The target is the transcriptional activator HlyU from Paracoccaceae, or possibly a single domain of it, and the binder is a 124-residue nanobody.

Target sequence: MSILSRLFGRRGGGIADAPEPERHGDYAIYPEPIAEKEGFRVAARIELEIDGETKSHRMIRADICTTHEAAVSLTLVKARQLIDQQGPRIFG

Starting nanobody: QVQLVESGGGLVQAGGSLTLSCVASGRTSSIHAMGWFRQAPGKEREFVAAINWFDGSTNYADSVKGRFTISRDDAKNTVYLQMNSLKPEETAVYYCAAARNDGILPEEKYYDYWGQGTQVTVSS

Residues are numbered sequentially along each chain, not by an antibody scheme. The site takes in the target's strand from H57 to I60, loop residues I34, E36, R41, R61 and A62, and the mostly helical C-terminal end from L82 to G92. The nanobody's CDR3 lies against the strand and loops, while CDR1 and CDR2 sit near H57 and the C-terminus. None of these nanobodies has been made or assayed, and all structures and binding effects are predictions.

The first variant combines D55T in CDR2 with E107R and K109R in CDR3. D55 only grazes the target's Q86, while E107 and K109 form salt bridges with the target's R41 and E36. Predicted affinity falls, and the complex cannot be modelled with confidence. An arginine at 107 would face R41 with a like charge, a plausible cause, though the changes are not separated. The starting design remains the running best.

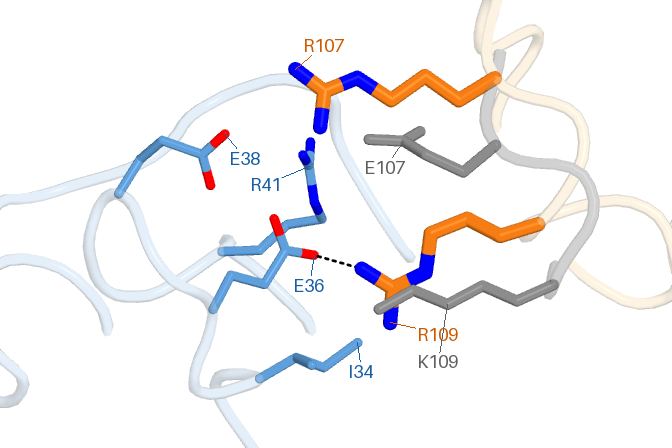
E107R and K109R near the target's E36 and R41, with old side chains in gray, new ones in orange and target residues in blue. Here and below, any dashes link polar atoms that lie close in one sampled model; the text counts only contacts that most of the models share.

W53L shrinks a CDR2 residue that has no lasting contact with the target. The modelled interface is essentially unchanged. Leucine makes no steady contact either, so the position probably contributes little, and the change is not adopted.

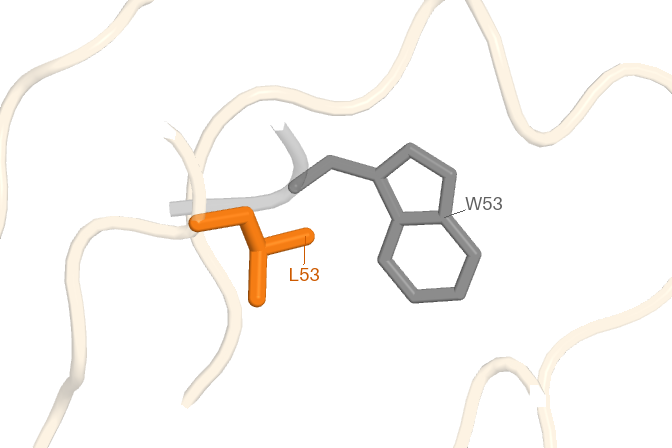
W53L, with no target residue near enough to be drawn.

The next variant joins W53L to F54L in CDR2 and N101H in CDR3. W53 makes no steady contact, F54 rests on the target's G92, and N101 lies against its R58 and I60. The combination is predicted to improve binding. L54 now meets I90, a pairing of two aliphatic side chains, and H101 keeps the asparagine's partners, while the binder's L105 loses touch with I60. Since W53L alone was neutral, the gain probably comes from F54L, N101H or both. All three enter the running best.

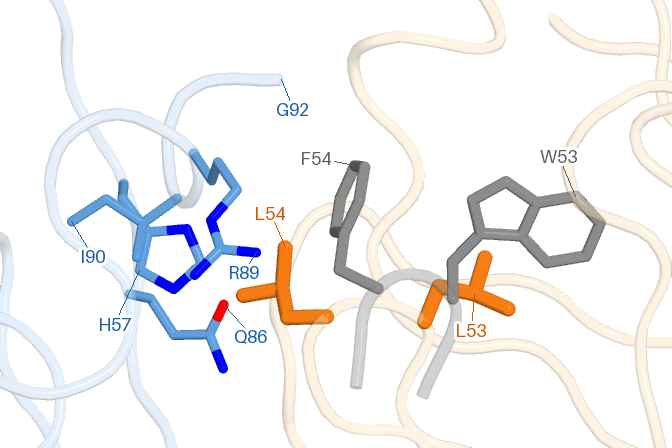
F54L and W53L, shown with the target's Q86, R89, I90 and G92.

In CDR1, S29K replaces a serine that just brushes the target's G92. Predicted affinity holds level. The lysine is equally peripheral and finds no charged partner, so S29 stays.

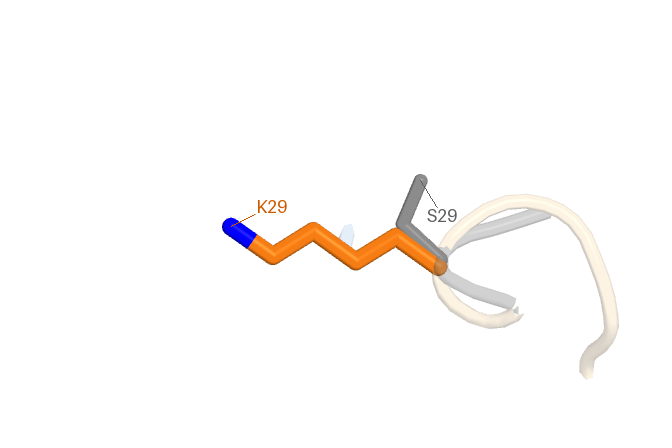
S29K, with no target residue within drawing range.

D102V alters the CDR3 residue most closely tied to the target's strand. D102 packs against H57 and M59, hydrogen-bonds to H57 and the I60 backbone, pairs backbone to backbone with R58, and forms a salt bridge with R61. The modelled interface deteriorates sharply, leaving no reliable binding pose. Valine can supply neither the charge nor side-chain hydrogen bonds, which likely explains the loss. D102 is retained.

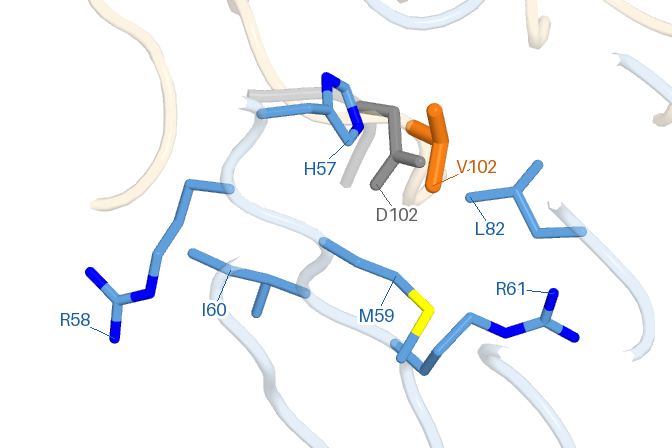
D102V beside the target's strand from H57 to I60 and the adjoining R61.

L105I moves the branch point of a CDR3 side chain that touches the target's R41 and A62. This change is expected to enhance affinity. Isoleucine keeps both contacts and restores the one with I60. The binder's Y110 also gains packing against R41, although its E107 comes close to the like-charged E36 of the target. Snugger nonpolar packing may outweigh that repulsion, and I105 is carried forward.

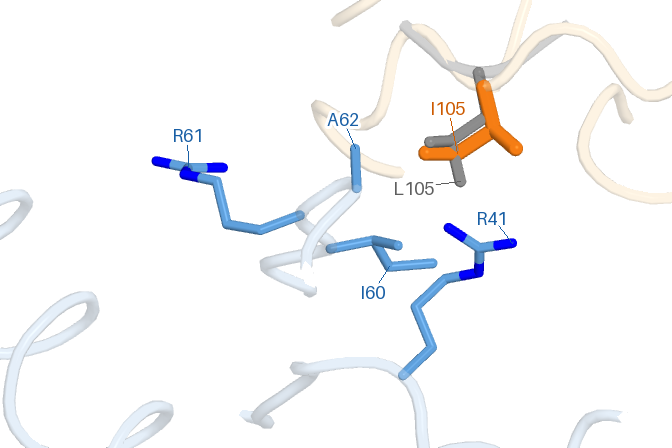
L105I with the target's R41, I60 and A62.

D102E, E107G and Y110S are made together in CDR3. D102 holds the target's strand and R61, and E107 pairs with R41. Y110 covers I34, R41 and I60 and hydrogen-bonds to E36 and R41. Predicted affinity falls steeply, and no trustworthy pose emerges. The variant lengthens one acid, deletes another and removes an aromatic ring, any of which could be responsible. None is kept.

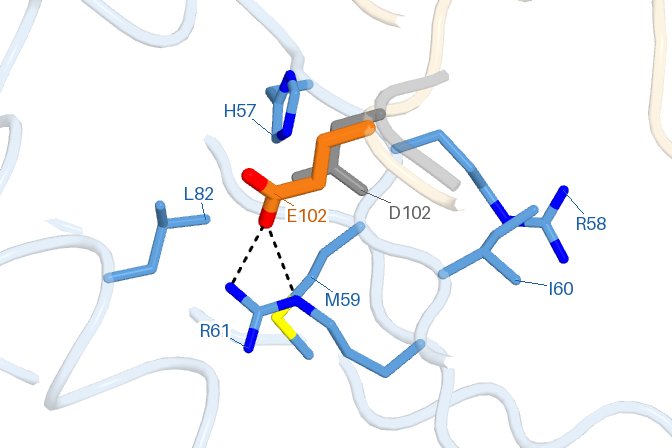
D102E next to the target's H57, M59, I60 and R61.

H32F changes a CDR1 residue whose only packing partner is the target's H57. The modelled interface improves greatly. Phenylalanine stays on H57 and also reaches I90, F91 and G92. A larger, nonpolar ring seems well suited to spanning the strand and the hydrophobic C-terminal patch. F32 joins the running best.

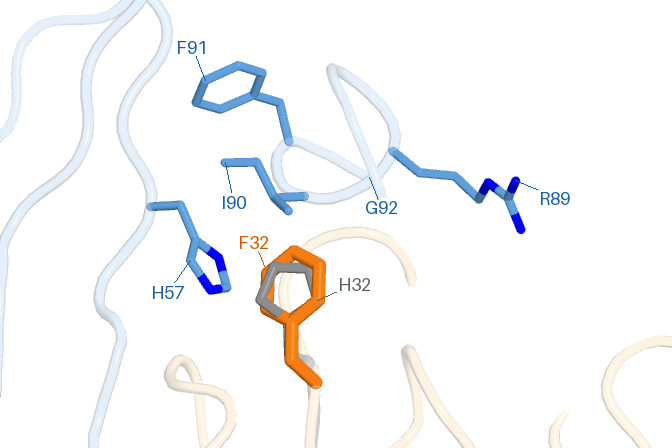
H32F with the target's H57, I90, F91 and G92.

Another variant carries F32V, G103S and Y110F. F32 spans the target's H57 and C-terminus, G103 in CDR3 skims I60, and Y110 both packs and hydrogen-bonds around E36 and R41. Together they are predicted to impair binding severely, and the nanobody cannot be placed with confidence. Lost reach at 32, added bulk at 103 and the missing hydroxyl at 110 are all candidates. The running best stands.

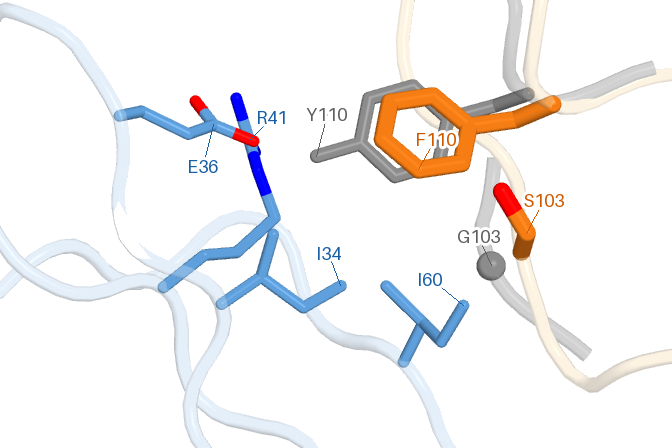
Y110F and G103S among the target's I34, E36, R41 and I60.

Y110R puts a positive charge in place of the ring that covers the target's I34, R41 and I60 and bonds to E36 and R41. It is expected to reduce affinity. Arginine touches only I34 and forms no salt bridge with E36. The binder's K109 also loses its bridge to E36, and I105 comes off I60. Tyrosine's flat surface and neutral hydroxyl appear to suit this mixed patch better than a cation beside R41, so Y110 remains.

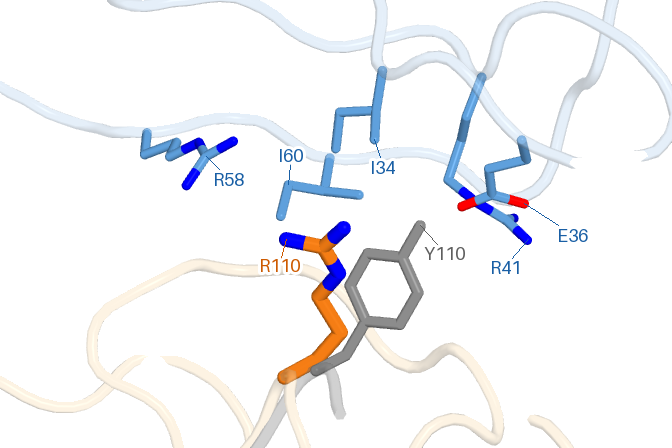
Y110R with the target's I34, E36, R41 and I60.

H101F replaces the imidazole lying on the target's R58 and I60 with a phenyl ring. Predicted affinity drops a long way. F101 keeps both partners, D102 gains backbone hydrogen bonds with I60 and R61, and I105 reaches R61. However, the binder's F32 loses I90, F91 and G92. The bulkier ring may shift the nanobody, tightening CDR3 at the expense of the C-terminal patch. The change is dropped.

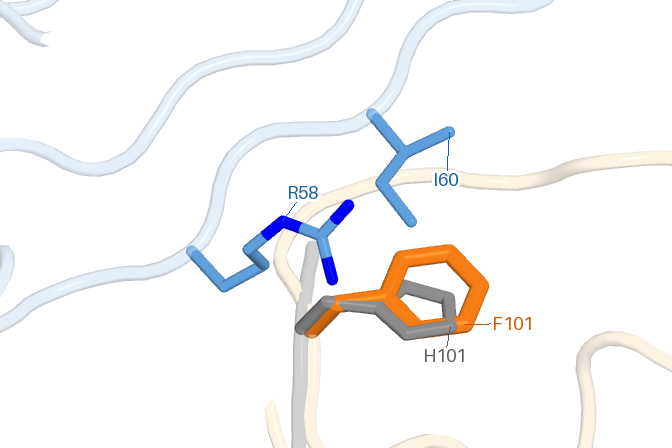
H101F against the target's R58 and I60.

H101Q tries a flexible amide in place of the same histidine on R58 and I60. The modelled interface deteriorates. Glutamine touches the same target residues, and the only contact lost is between the binder's I105 and the target's R41, which explains little. With phenylalanine also disfavored, a compact polar ring may simply fit best, and H101 stays.

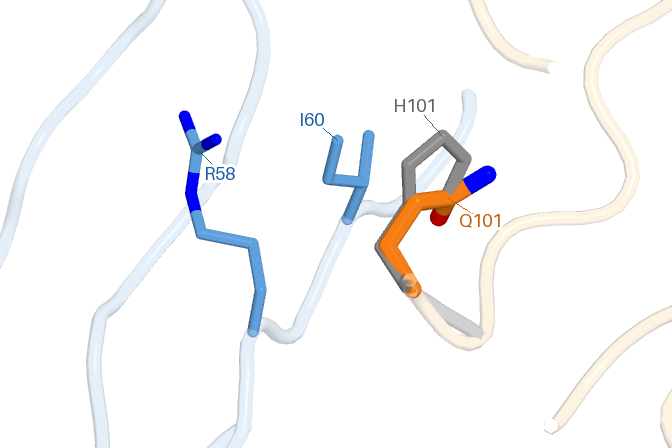
H101Q against the target's R58 and I60.

G103S, now on its own, adds a side chain where glycine lightly touches the target's I60. The change is predicted to impair binding heavily. Serine packs against I60, so lost contacts do not account for the result. The loop may need glycine's backbone freedom or its lack of bulk next to D102. This change could also have been enough to undermine the earlier variant containing it. G103 is kept.

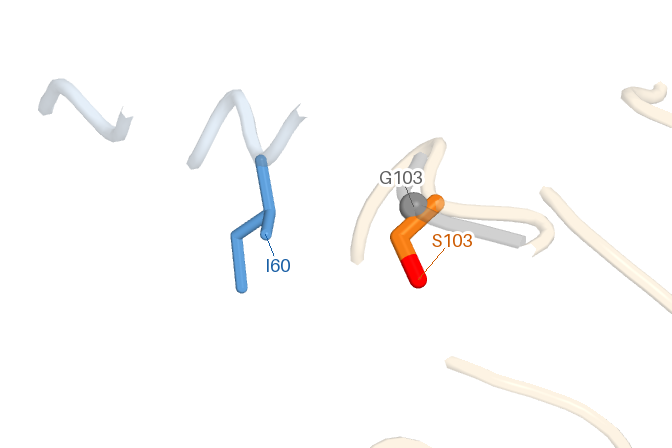
G103S beside the target's I60.

S29F, F32Y and K109R come as a set. S29 is at the fringe of the target's G92, F32 packs on H57, I90, F91 and G92, and K109 pairs with E36. Predicted affinity falls. F29 remains marginal and R109 preserves the salt bridge. Y32 keeps H57 and I90 and hydrogen-bonds to the backbone of I90 and G92, but no longer packs on F91 or G92. That trade of nonpolar for polar contact is a possible cause, though it is not isolated. The set is not adopted.

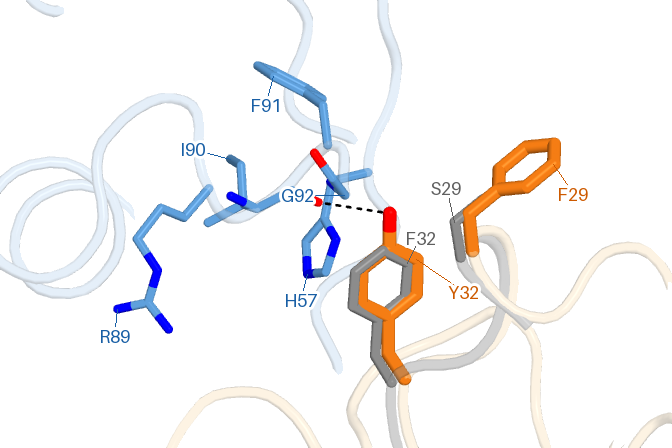
F32Y and S29F with the target's H57, I90, F91 and G92.

F32I substitutes a branched aliphatic side chain for the ring spanning the target's H57 and C-terminus. A large reduction in affinity is expected. Isoleucine touches H57 alone, as histidine did. Hydrophobicity by itself seems insufficient without the phenyl ring's reach, and F32 remains.

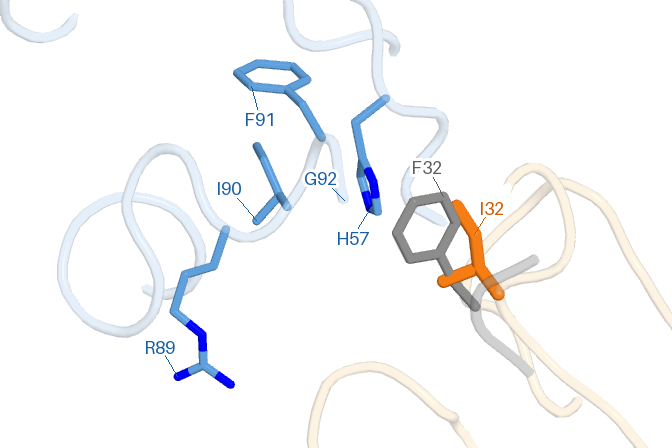
F32I with the target's H57, I90, F91 and G92.

L54Q makes a polar residue of the CDR2 leucine, which in the running best rests on the target's Q86 and I90. The modelled interface deteriorates markedly. Glutamine only skims Q86, R89 and I90, suggesting that this helix surface rewards nonpolar packing more than a potential hydrogen bond. L54 is retained.

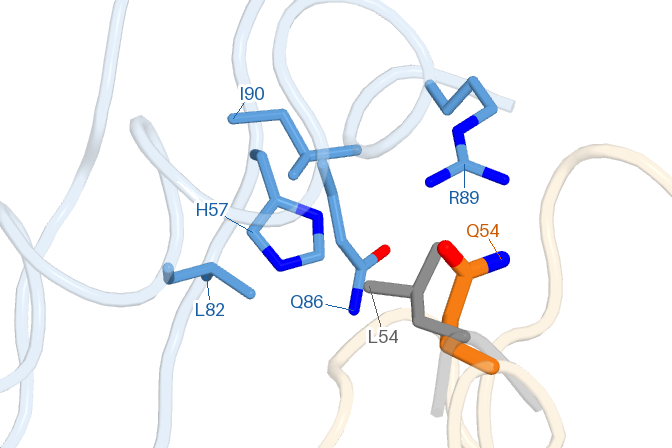
L54Q near the target's Q86, R89 and I90.

I105L returns leucine to the position where isoleucine touches the target's R41, I60 and A62. Predicted affinity is about the same. Leucine again misses I60, but with F32 now present this makes little difference, so isoleucine's earlier advantage may be modest or dependent on context. The running best keeps I105.

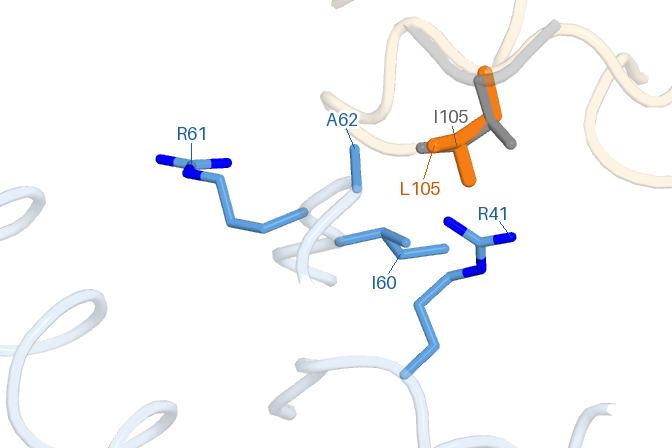
I105L with the target's R41, I60 and A62.

D102Y puts a large aromatic residue in place of the aspartate that bonds to the target's strand and R61. It is predicted to impair binding greatly. Tyrosine packs on H57, M59 and L82 and makes backbone hydrogen bonds along the strand, but the R61 salt bridge is gone. The binder's F32 also loses F91, and I105 loses R41 and A62. As with valine, nonpolar surface apparently cannot replace the short acid, and D102 stays.

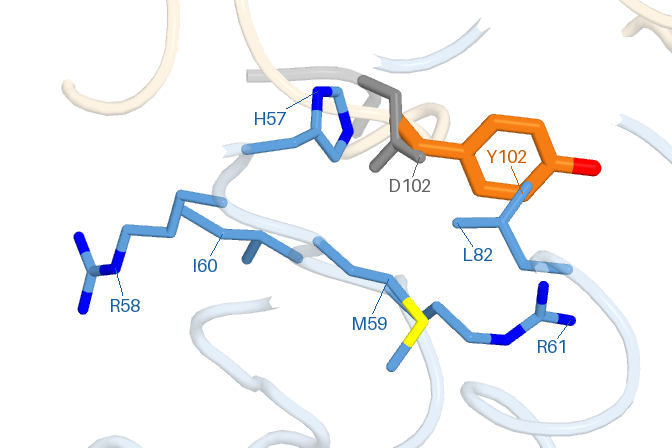
D102Y with the target's H57, M59, R61 and L82.

The best design overall is the one reached with H32F, which also carries W53L, F54L, N101H and L105I. Its interface is modelled with confidence, and its predicted binding is far better than that of the starting nanobody.

Final nanobody: QVQLVESGGGLVQAGGSLTLSCVASGRTSSIFAMGWFRQAPGKEREFVAAINLLDGSTNYADSVKGRFTISRDDAKNTVYLQMNSLKPEETAVYYCAAARHDGIIPEEKYYDYWGQGTQVTVSS

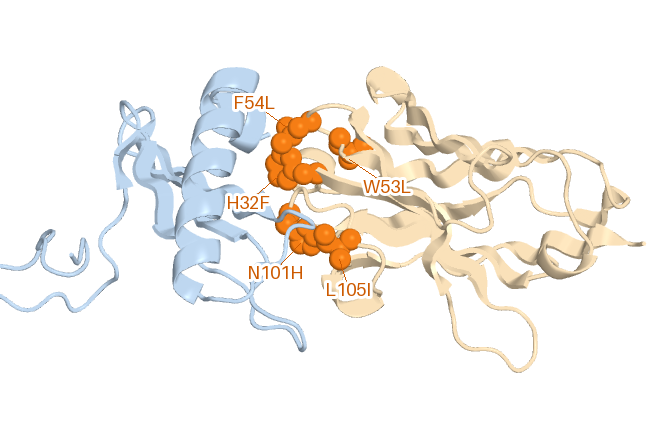
The whole final complex, with the target in pale blue, the binder in pale orange and side chains that differ from the start as orange spheres.

For this target, the predictions favor a nanobody that holds the strand with CDR3 and covers the C-terminal patch with nonpolar side chains. Binder position 32 prefers phenylalanine, which reaches from the target's H57 to I90, F91 and G92, and position 54 suits leucine against I90. Along the strand, the favored run is histidine at 101, aspartate at 102 paired with the target's R61, and glycine at 103. Position 105 accepts isoleucine or leucine, and tyrosine at 110 provides both packing and hydrogen bonds. The binder's E107 and K109 complement the target's R41 and E36, although neither was changed alone. Positions 29 and 53 appear tolerant.

The predictions argue against a short aliphatic residue at 32, a polar amide at 54, phenylalanine or glutamine at 101, an uncharged residue at 102, even a small side chain at 103, and added positive charge beside the target's R41. New contacts in one loop are no sign of better predicted binding when they cost packing elsewhere.